Biochemist: The target is a DUF6957 domain-containing protein, or one domain of it. Its site combines helices, strands and loops, with both hydrophobic and charged side chains. The binder is an antibody Fv.

Target: MANSPEHELLQDGRQSSAGTSLSHTEVEALVAQRFGRKPFCTVEDWLIFHVDEPPESLAKVRATGLEPMFMYAHCVIHDGHGRFPPGGWVRSTLCKSFDGVCLFETRNTVYVLMGKGREITASLKTIFGLC

Starting design: VH: QVQLVQSGAEVKKPGASVKVSCKAFGYTSDKYALHWVRQAPGQGLEWVGWIIMDIDYANYAQKFQGRVTMTRDTSISTAYMELSRLRSDDTAVYYCARNPGRLPSPFWFHYWGQGTMVTVSS VL: DIQMTQSPSSVSASVGDRVTIACRASQSINYELNWYQQRPGKAPQLLIYADIILQSGVPSRFSGSGSGTDFTLTINSLQPEDFATYYCQQSEELPLTFGGGTKLEIK

The two are predicted to dock like this:
């Protein structure tokens, strides 16, 4: 795995209490139990962004049933949609639910946060400017 | 400043194939994704697919599965889109496009090639 | 797939006018709506990404608004160079999809 400039910029932030060391088989069972047949993507070297925008903007997001959070990950171990090979990068869409442990759900995908990661609060411009 | 320069116009018969190139200038890394978007005359924009340059990985819209192949030659900073078994409704301007970042996501396009007109006629 | 519907399909306006263009998504999207301007014979150019963020170099008379399924591009005090076709595009999921376009013509 080669470090990208975007990956290097994502090293900022504080260590998250989230992340799992479960095996792939255990992850598969956990996702099936919680989300049924919803596709999942196992990721590592991940970063959770908390959107830092005016409260009224955040309220609009929450009113649609979402949380103003994004997830970035450098190393995609498994993508249930088959869109990215192992070792790719991903930025999620907005969080639908997050269990605080390892299951970061978006509309179409459950991102399973493997290993250690970080969290940061940033503006939309900063979050999307990393791409 | 990135600039995308595409190959010239092509006229093809139904059943043939076409290969369009897109050469990048002003960016020396191969760590980016390149998208292909087409526009039939007088019509809107339609996404064809993308290729991740550094790992040579492509994904295509379902409509084009089995007929489109996206490849690249990073030594000359060039991506290719080949469309086979051409039909008259494949007549369109084909654009290459990319986001300003190095990640395959997000999917908006700041840099666009000038377009390549592909005409399919008997 | 997420379908994007633009309205109106065309609009006639004069220099100095304020114009709004609507874009509706078939599913709720947030921060994943982008706007492009396309002049005749040219490639599209990005105006706005993430619903509301102006791309560098885009004049401040352009603004984006909306959330969920309903989004609006506003052009305040039209200039001669603004007569073009405008497209919205969602980046929420693949395949990427565009609205049908809104042609802005000089009255």
């Amino acid at each position: 795995m080669a470090n990208s400039p975007e990956h290097e910029l994502l090293q900022d932030g504080r260590q998250s209490s989230a992340g799992t060391s479960l095996s792939h088989t255990e992850v598969e069972a956990l996702v099936a139990q919680r989300f049924g047949r919803k596709p999942f993507c196992t990721v590592e070297d991940w970063l959770i962004f908390h959107v830092d925008e005016p409260p009224e903007s955040l309220a609009k997001v929450r009113a649609t049933g979402l949380e103003p959070m994004f997830m970035y990950a450098h190393c995609v171990i498994h993508d249930g949609h088959g869109r990215f090979p192992p070792g790719g990068w991903v930025r999620s869409t907005l969080c639908k639910s997050f269990d605080g442990v390892c299951l970061f759900e978006t509309r179409n995908t459950v991102y399973v946060l493997m290993g250690k990661g970080r969290e940061i609060t940033a503006s939309l411009k900063t979050i999307f400017g990393l791409c | 400043q990135v600039q995308l320069v595409q190959s010239g116009a092509e006229v093809k018969k139904p059943g043939a194939s076409v290969k369009v190139s897109c050469k990048a200038f002003g960016y020396t890394s191969d760590k980016y994704a390149l998208h292909w978007v087409r526009q039939a005359p007088g019509q809107g924009l339609e996404w064809v697919g993308w290729i991740i340059m550094d790992i040579d990985y492509a994904n295509y819209a379902q409509k084009f599965q089995g007929r489109v192949t996206m490849t690249r030659d990073t030594s000359i900073s060039t991506a290719y889109m080949e469309l086979s078994r051409l039909r008259s409704d494949d007549t369109a301007v084909y654009y290459c496009a990319r986001n300003p970042g190095r990640l395959p996501s997000p999917f908006w396009f700041h840099y666009w090639g000038q377009g390549t007109m592909v005409t399919v006629s008997s | 797939d997420i379908q994007m519907t633009q309205s109106p399909s065309s609009v006639s306006a004069s220099v100095g006018d304020r114009v709004t263009i609507a874009c509706r998504a078939s599913q709720s999207i947030n921060y994943e709506l982008n706007w492009y301007q396309q002049r005749p014979g040219k490639a599209p150019q990005l105006l706005i990404y993430a619903d509301i963020i102006l791309q560098s170099g885009v004049p401040s008379r352009f603004s984006g608004s909306g959330s969920g399924t309903d989004f609006t591009l506003t052009i305040n005090s039209l200039q001669p160079e603004d007569f073009a076709t405008y497209y919205c595009q969602q980046s929420e999921e693949l395949p990427l999809t565009f609205g049908g376009g809104t042609k802005l013509e000089i009255k």

Structural biologist: The structures and binding effects are all computed, with no experimental test. Numbering is sequential along each chain, and residues without a heavy-chain or light-chain label are the target's.

Biochemist: After light-chain E32->S + E92->Q + L94->H, does the antibody bind more or less avidly?

Structural biologist: Far less avidly, by prediction. The light-chain glutamates lose their salt bridges to R91 and R107, and the pose shifts. Charge pairing probably matters here, though no mutation is isolated.

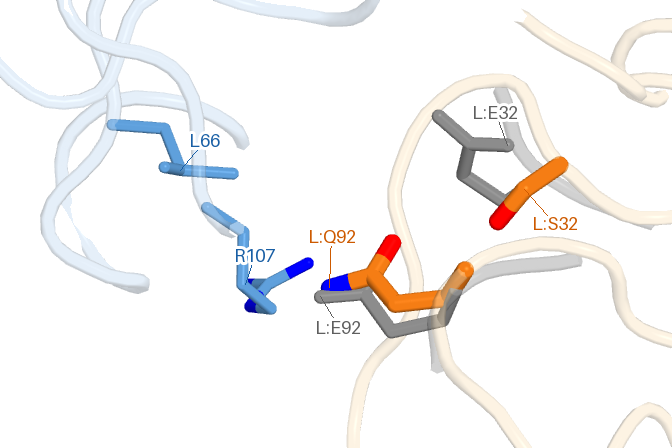
Light-chain E92->Q + E32->S with target L66 and R107, showing old side chains gray, new ones orange and target residues blue. The close-ups each come from a single predicted structure, whose polar contacts are dashed; the text goes by what most predictions agree on, which may be fewer bonds.

Biochemist: Would heavy-chain N59->D + light-chain I53->Y tighten or loosen the grip?

Structural biologist: Loosen it greatly, in the model. Light-chain I53 lay against L124 and K125, while heavy-chain N59 grazed G82 and R83. The variant cannot be placed reliably, leaving the cause open.

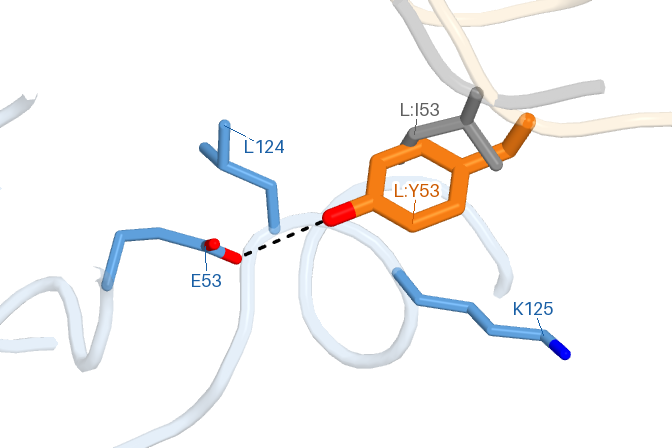
Light-chain I53->Y with target E53, L124 and K125.

Biochemist: Is light-chain Y31->W + E32->K + E92->I a stronger binder than the starting design?

Structural biologist: No, it is predicted far weaker, with no dependable pose. Light-chain Y31 filled a hydrophobic pocket including V61, F70, L94 and L124. Tryptophan may crowd it, and neither glutamate's replacement can form a salt bridge with arginine.

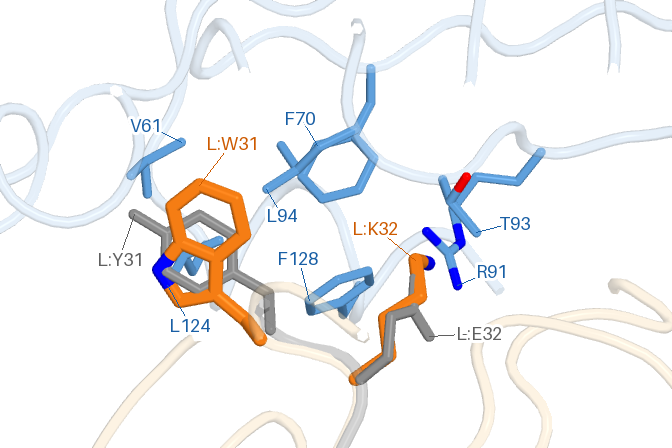
Light-chain Y31->W + E32->K with target V61, F70, R91 and L124.

Biochemist: Does heavy-chain Y57->F + light-chain I52->Y improve or worsen binding?

Structural biologist: It improves predicted binding, making this the incumbent, the design later mutations build on. The phenylalanine, lacking a hydroxyl, gives up a hydrogen bond to the G82 backbone but lies along R83, F84 and P85. Light-chain Y52 hydrogen-bonds to E53 and S57, where isoleucine made no lasting contact. Either could explain the gain.

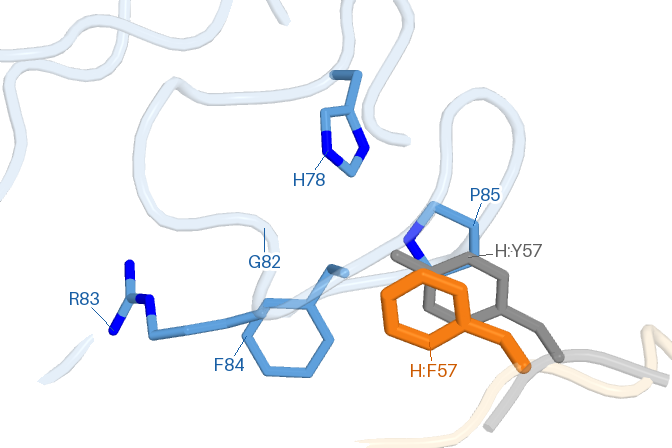
Heavy-chain Y57->F with target G82, R83, F84 and P85.

Biochemist: Briefly, what follows from heavy-chain P104->G + F107->V + light-chain Y31->R?

Structural biologist: A steep predicted decline. No trustworthy pose emerges. Burying arginine's charge in the hydrophobic pocket is plausibly costly, and replacing the proline near W89 with glycine may slacken the heavy-chain loop.

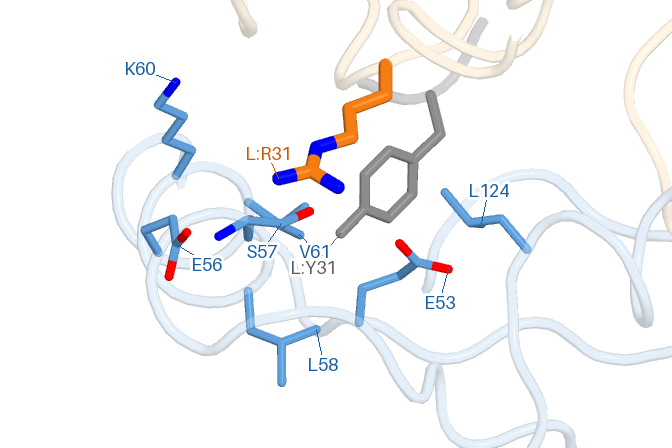
Light-chain Y31->R with target S57, K60, V61 and L124.

Biochemist: Which way does affinity move with light-chain N30->T + Y31->L?

Structural biologist: Downward, as computed. Threonine keeps the hydrogen bond to T64 and adds one to R107. Leucine stays in the pocket but loses V51, F128 and the bond to S57. Their separate effects are unresolved.

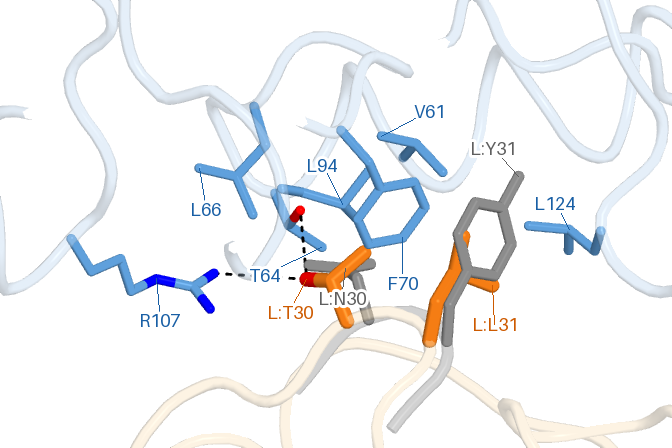
Light-chain N30->T + Y31->L with target V61, T64, F70 and R107.

Biochemist: After heavy-chain S105->E + light-chain Y31->F, is binding more or less avid?

Structural biologist: Less avid, the model suggests. Phenylalanine occupies the pocket without bonding to S57, and light-chain Y52 loses its S57 bond too. The glutamate, like the serine, only skims R91 and C131.

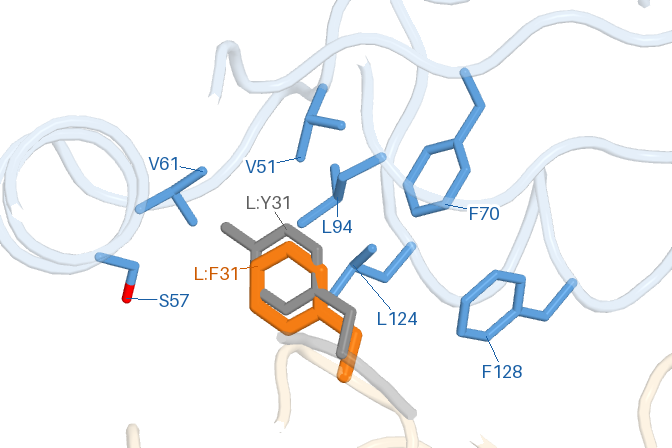
Light-chain Y31->F with target S57, V61, F70 and F128.

Biochemist: Would light-chain S28->N + E32->R tighten or loosen the hold?

Structural biologist: Loosen it sharply, by prediction, leaving the pose uncertain. Light-chain S28 bonded to R107 through its backbone, which asparagine could also do. The likelier culprit is arginine, putting a positive charge where glutamate paired with R91.

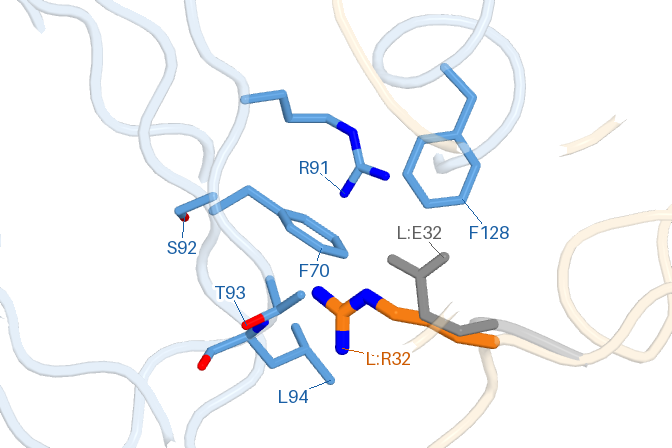
Light-chain E32->R with target R91, S92 and T93.

Biochemist: Is heavy-chain W108->K + light-chain I29->V stronger than the incumbent?

Structural biologist: Yes, predicted stronger, and both mutations carry forward. Lysine rests against F128 as tryptophan did, and valine remains marginal to R107. Elsewhere, heavy-chain L103 gains E6 and light-chain A50 gains L124, but the mutated residues' own contacts don't explain the improvement.

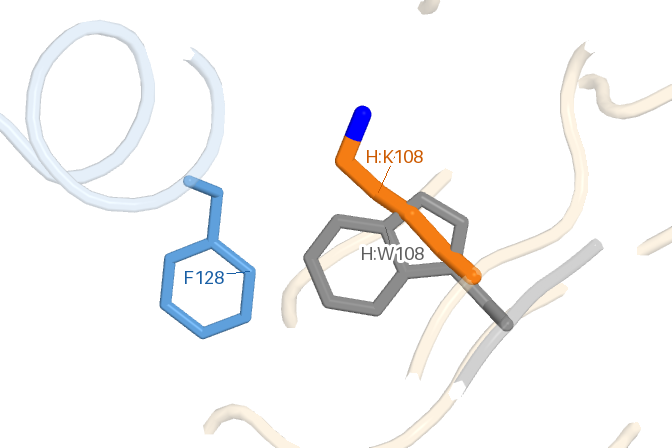
Heavy-chain W108->K with target F128.

Biochemist: Can you tell me whether heavy-chain P100->L + light-chain Y31->L improves or worsens binding?

Structural biologist: Neither; the prediction looks neutral, so the incumbent stays. Heavy-chain L100 merely brushes G129. Light-chain L31 loses the S57 hydrogen bonding but keeps V61, F70, L94 and L124, suggesting that aliphatic packing can suffice here.

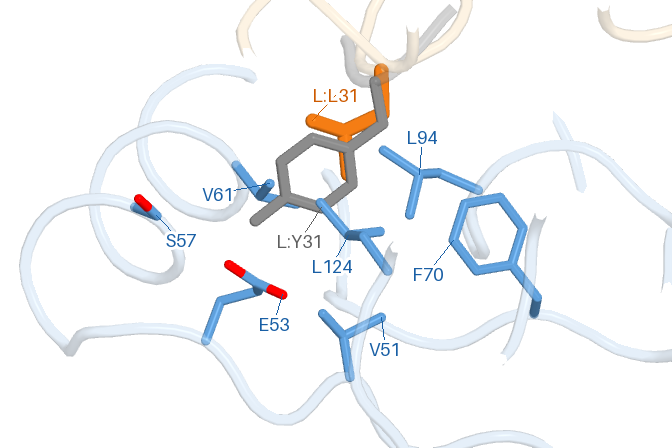
Light-chain Y31->L with target S57, V61, F70 and L94.

Biochemist: Sum up the effect of heavy-chain F57->Y + P104->A + light-chain Y31->F.

Structural biologist: A modelled decline. Heavy-chain Y57 regains the G82 bond but leaves F84, alanine loses proline's contact with W89, and light-chain F31 cannot bond to S57. Any of these might contribute.

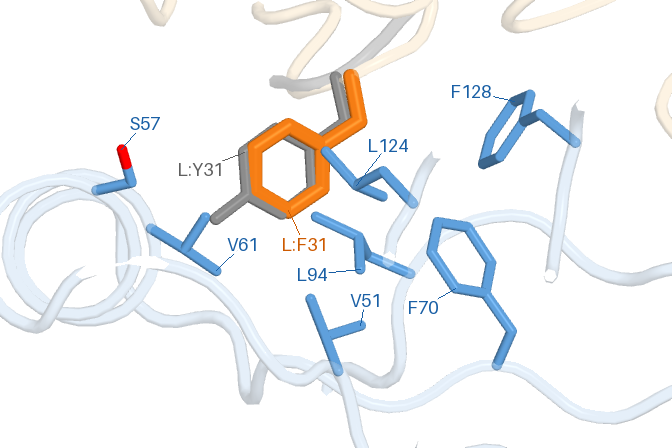
Light-chain Y31->F with target V51, S57, F70 and L124.

Biochemist: Where does affinity go with heavy-chain I55->Y + S105->W + K108->M?

Structural biologist: Predicted affinity roughly stays put, as does the incumbent. Tyrosine keeps P85 and adds G88, while methionine retains F128. Tryptophan trades serine's hydrogen bond to the C131 backbone for broad packing that includes Y72, W89 and R91, yet the design gains nothing overall.

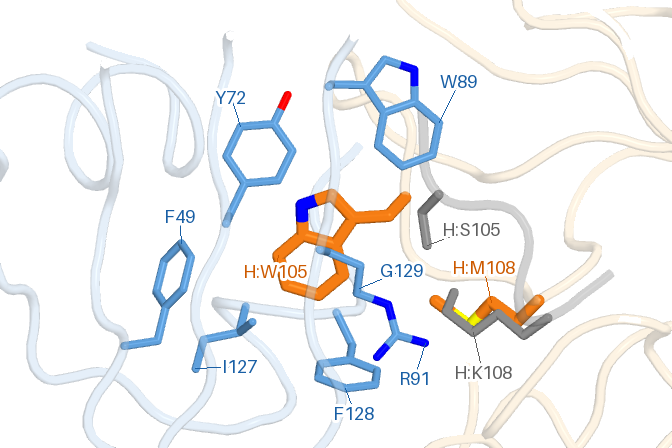
Heavy-chain S105->W + K108->M with target Y72, W89, R91 and F128.

Biochemist: With heavy-chain F107->Y + light-chain Y31->F + Y49->R, does it bind more or less avidly?

Structural biologist: Less avidly, by prediction. Heavy-chain Y107 settles against R91, but light-chain F31 lacks the S57 bonding, and light-chain R49 hardly reaches F128, where tyrosine rested. Heavy-chain K108 leaves F128 too, so uncovering that ring may contribute.

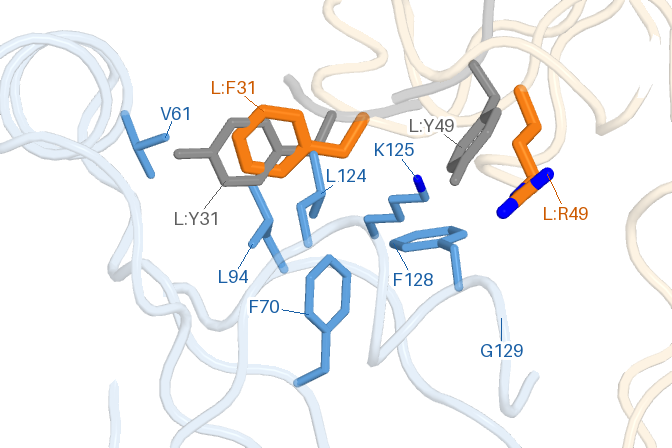
Light-chain Y31->F + Y49->R with target F70, L124, K125 and F128.

Biochemist: Would heavy-chain G101->S + L103->A + F107->Y tighten or loosen the grip?

Structural biologist: Likely neither, the model says; the incumbent remains. Alanine gives up leucine's contacts with E6, Y72 and L130, keeping C131 and gaining W89. The serine and tyrosine engage little or nothing. This loop seems fairly tolerant.

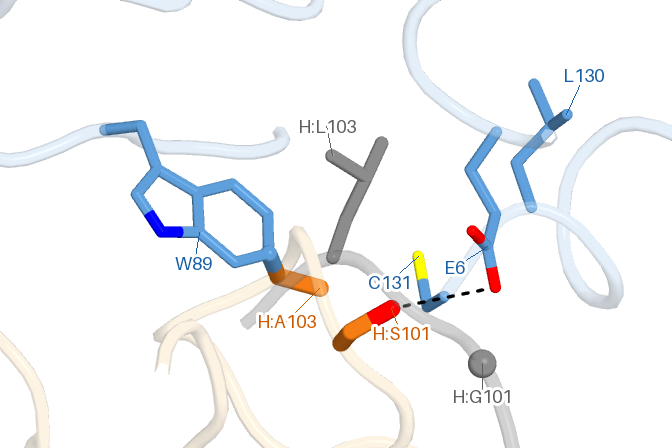
Heavy-chain L103->A + G101->S with target E6, W89, L130 and C131.

Biochemist: Is heavy-chain L103->Y + light-chain Y31->M + A50->F a stronger binder than the incumbent?

Structural biologist: No, far weaker as computed. Light-chain F50 takes over much of the pocket, while light-chain M31 sits by K60 and V61, and heavy-chain Y103 keeps only C131. The pose shifts and the R91 salt bridge breaks, perhaps because of the added bulk.

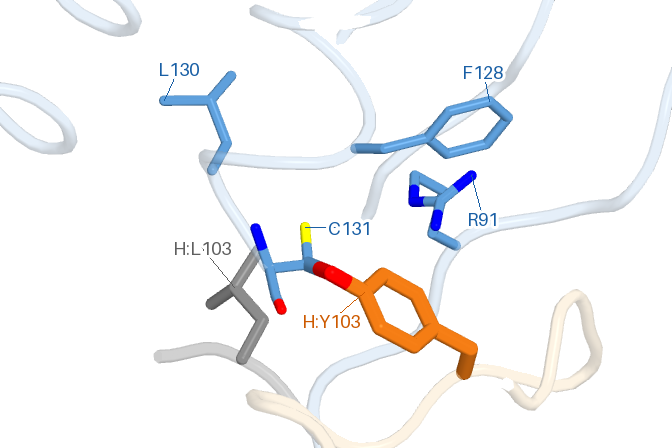
Heavy-chain L103->Y with target R91, F128, L130 and C131.

Biochemist: Does heavy-chain I55->K + P100->L + light-chain Y31->L improve or worsen binding?

Structural biologist: It improves modelled binding, and all three are kept. Lysine retains P85 and adds a hydrogen bond to the G87 backbone. Light-chain L31 occupies the pocket, while heavy-chain L100 makes no stable contact. Those two leucines together were neutral on the same incumbent, which points to the lysine, plausibly through its long reach to a backbone carbonyl.

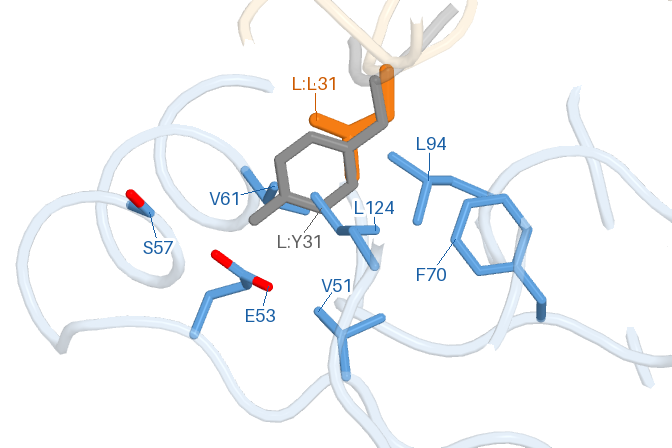
Light-chain Y31->L with target V61, F70, L94 and L124.

Biochemist: In a phrase, what is the consequence of heavy-chain D54->F + light-chain S28->W + A50->L?

Structural biologist: A large predicted decline. The bigger side chains add packing against W89, T64 and L124, respectively, but heavy-chain K108 loses F128 and light-chain L31 loses V61. Crowding is possible, though the contacts hardly explain so large a drop.

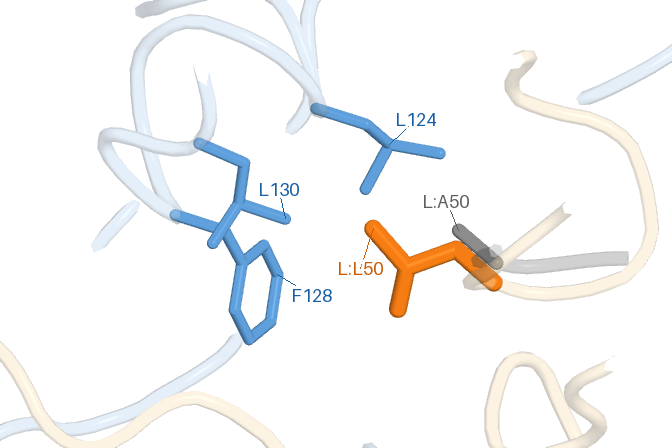
Light-chain A50->L with target L124, F128 and L130.

Biochemist: Which design comes out best?

Structural biologist: The one carrying heavy-chain I55->K + Y57->F + P100->L + W108->K and light-chain I29->V + Y31->L + I52->Y. It is predicted to bind far better than the start, with a confidently modelled interface.

Final design: VH: QVQLVQSGAEVKKPGASVKVSCKAFGYTSDKYALHWVRQAPGQGLEWVGWIIMDKDFANYAQKFQGRVTMTRDTSISTAYMELSRLRSDDTAVYYCARNLGRLPSPFKFHYWGQGTMVTVSS VL: DIQMTQSPSSVSASVGDRVTIACRASQSVNLELNWYQQRPGKAPQLLIYADYILQSGVPSRFSGSGSGTDFTLTINSLQPEDFATYYCQQSEELPLTFGGGTKLEIK

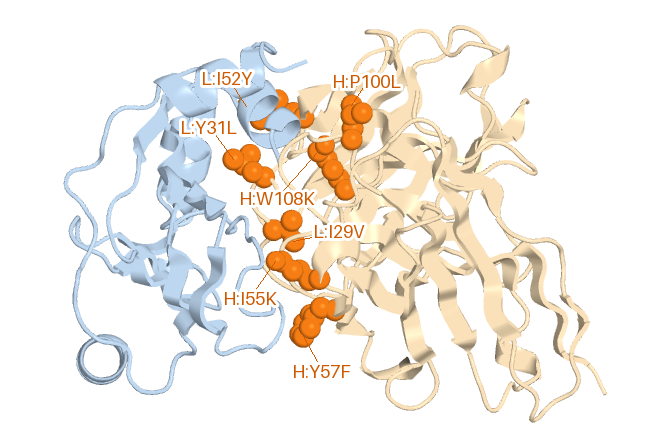
The final complex, with the target pale blue, the binder pale orange and side chains that differ from the start as orange spheres.

Biochemist: So what does this target want from a binder?

Structural biologist: The predictions favor acidic side chains at light-chain 32 and 92, facing R91 and R107, and tyrosine or leucine at light-chain 31, in the pocket of V61, F70, L94 and L124. Designs with phenylalanine there fare worse, though always alongside other mutations. Nearby, they favor light-chain Y49 and a small light-chain A50 against F128, with light-chain Y52 bonding to E53.

The favored heavy chain lays phenylalanine at position 57 along R83 to P85 and reaches the G87 backbone with lysine at position 55, the best-isolated gain. Its third loop covers W89, F128 and C131 and accepts some variety.

Most mutations come in groups, so the warnings are inferences: avoid removing or reversing the acidic charges, putting charge into the pocket, or enlarging light-chain 50.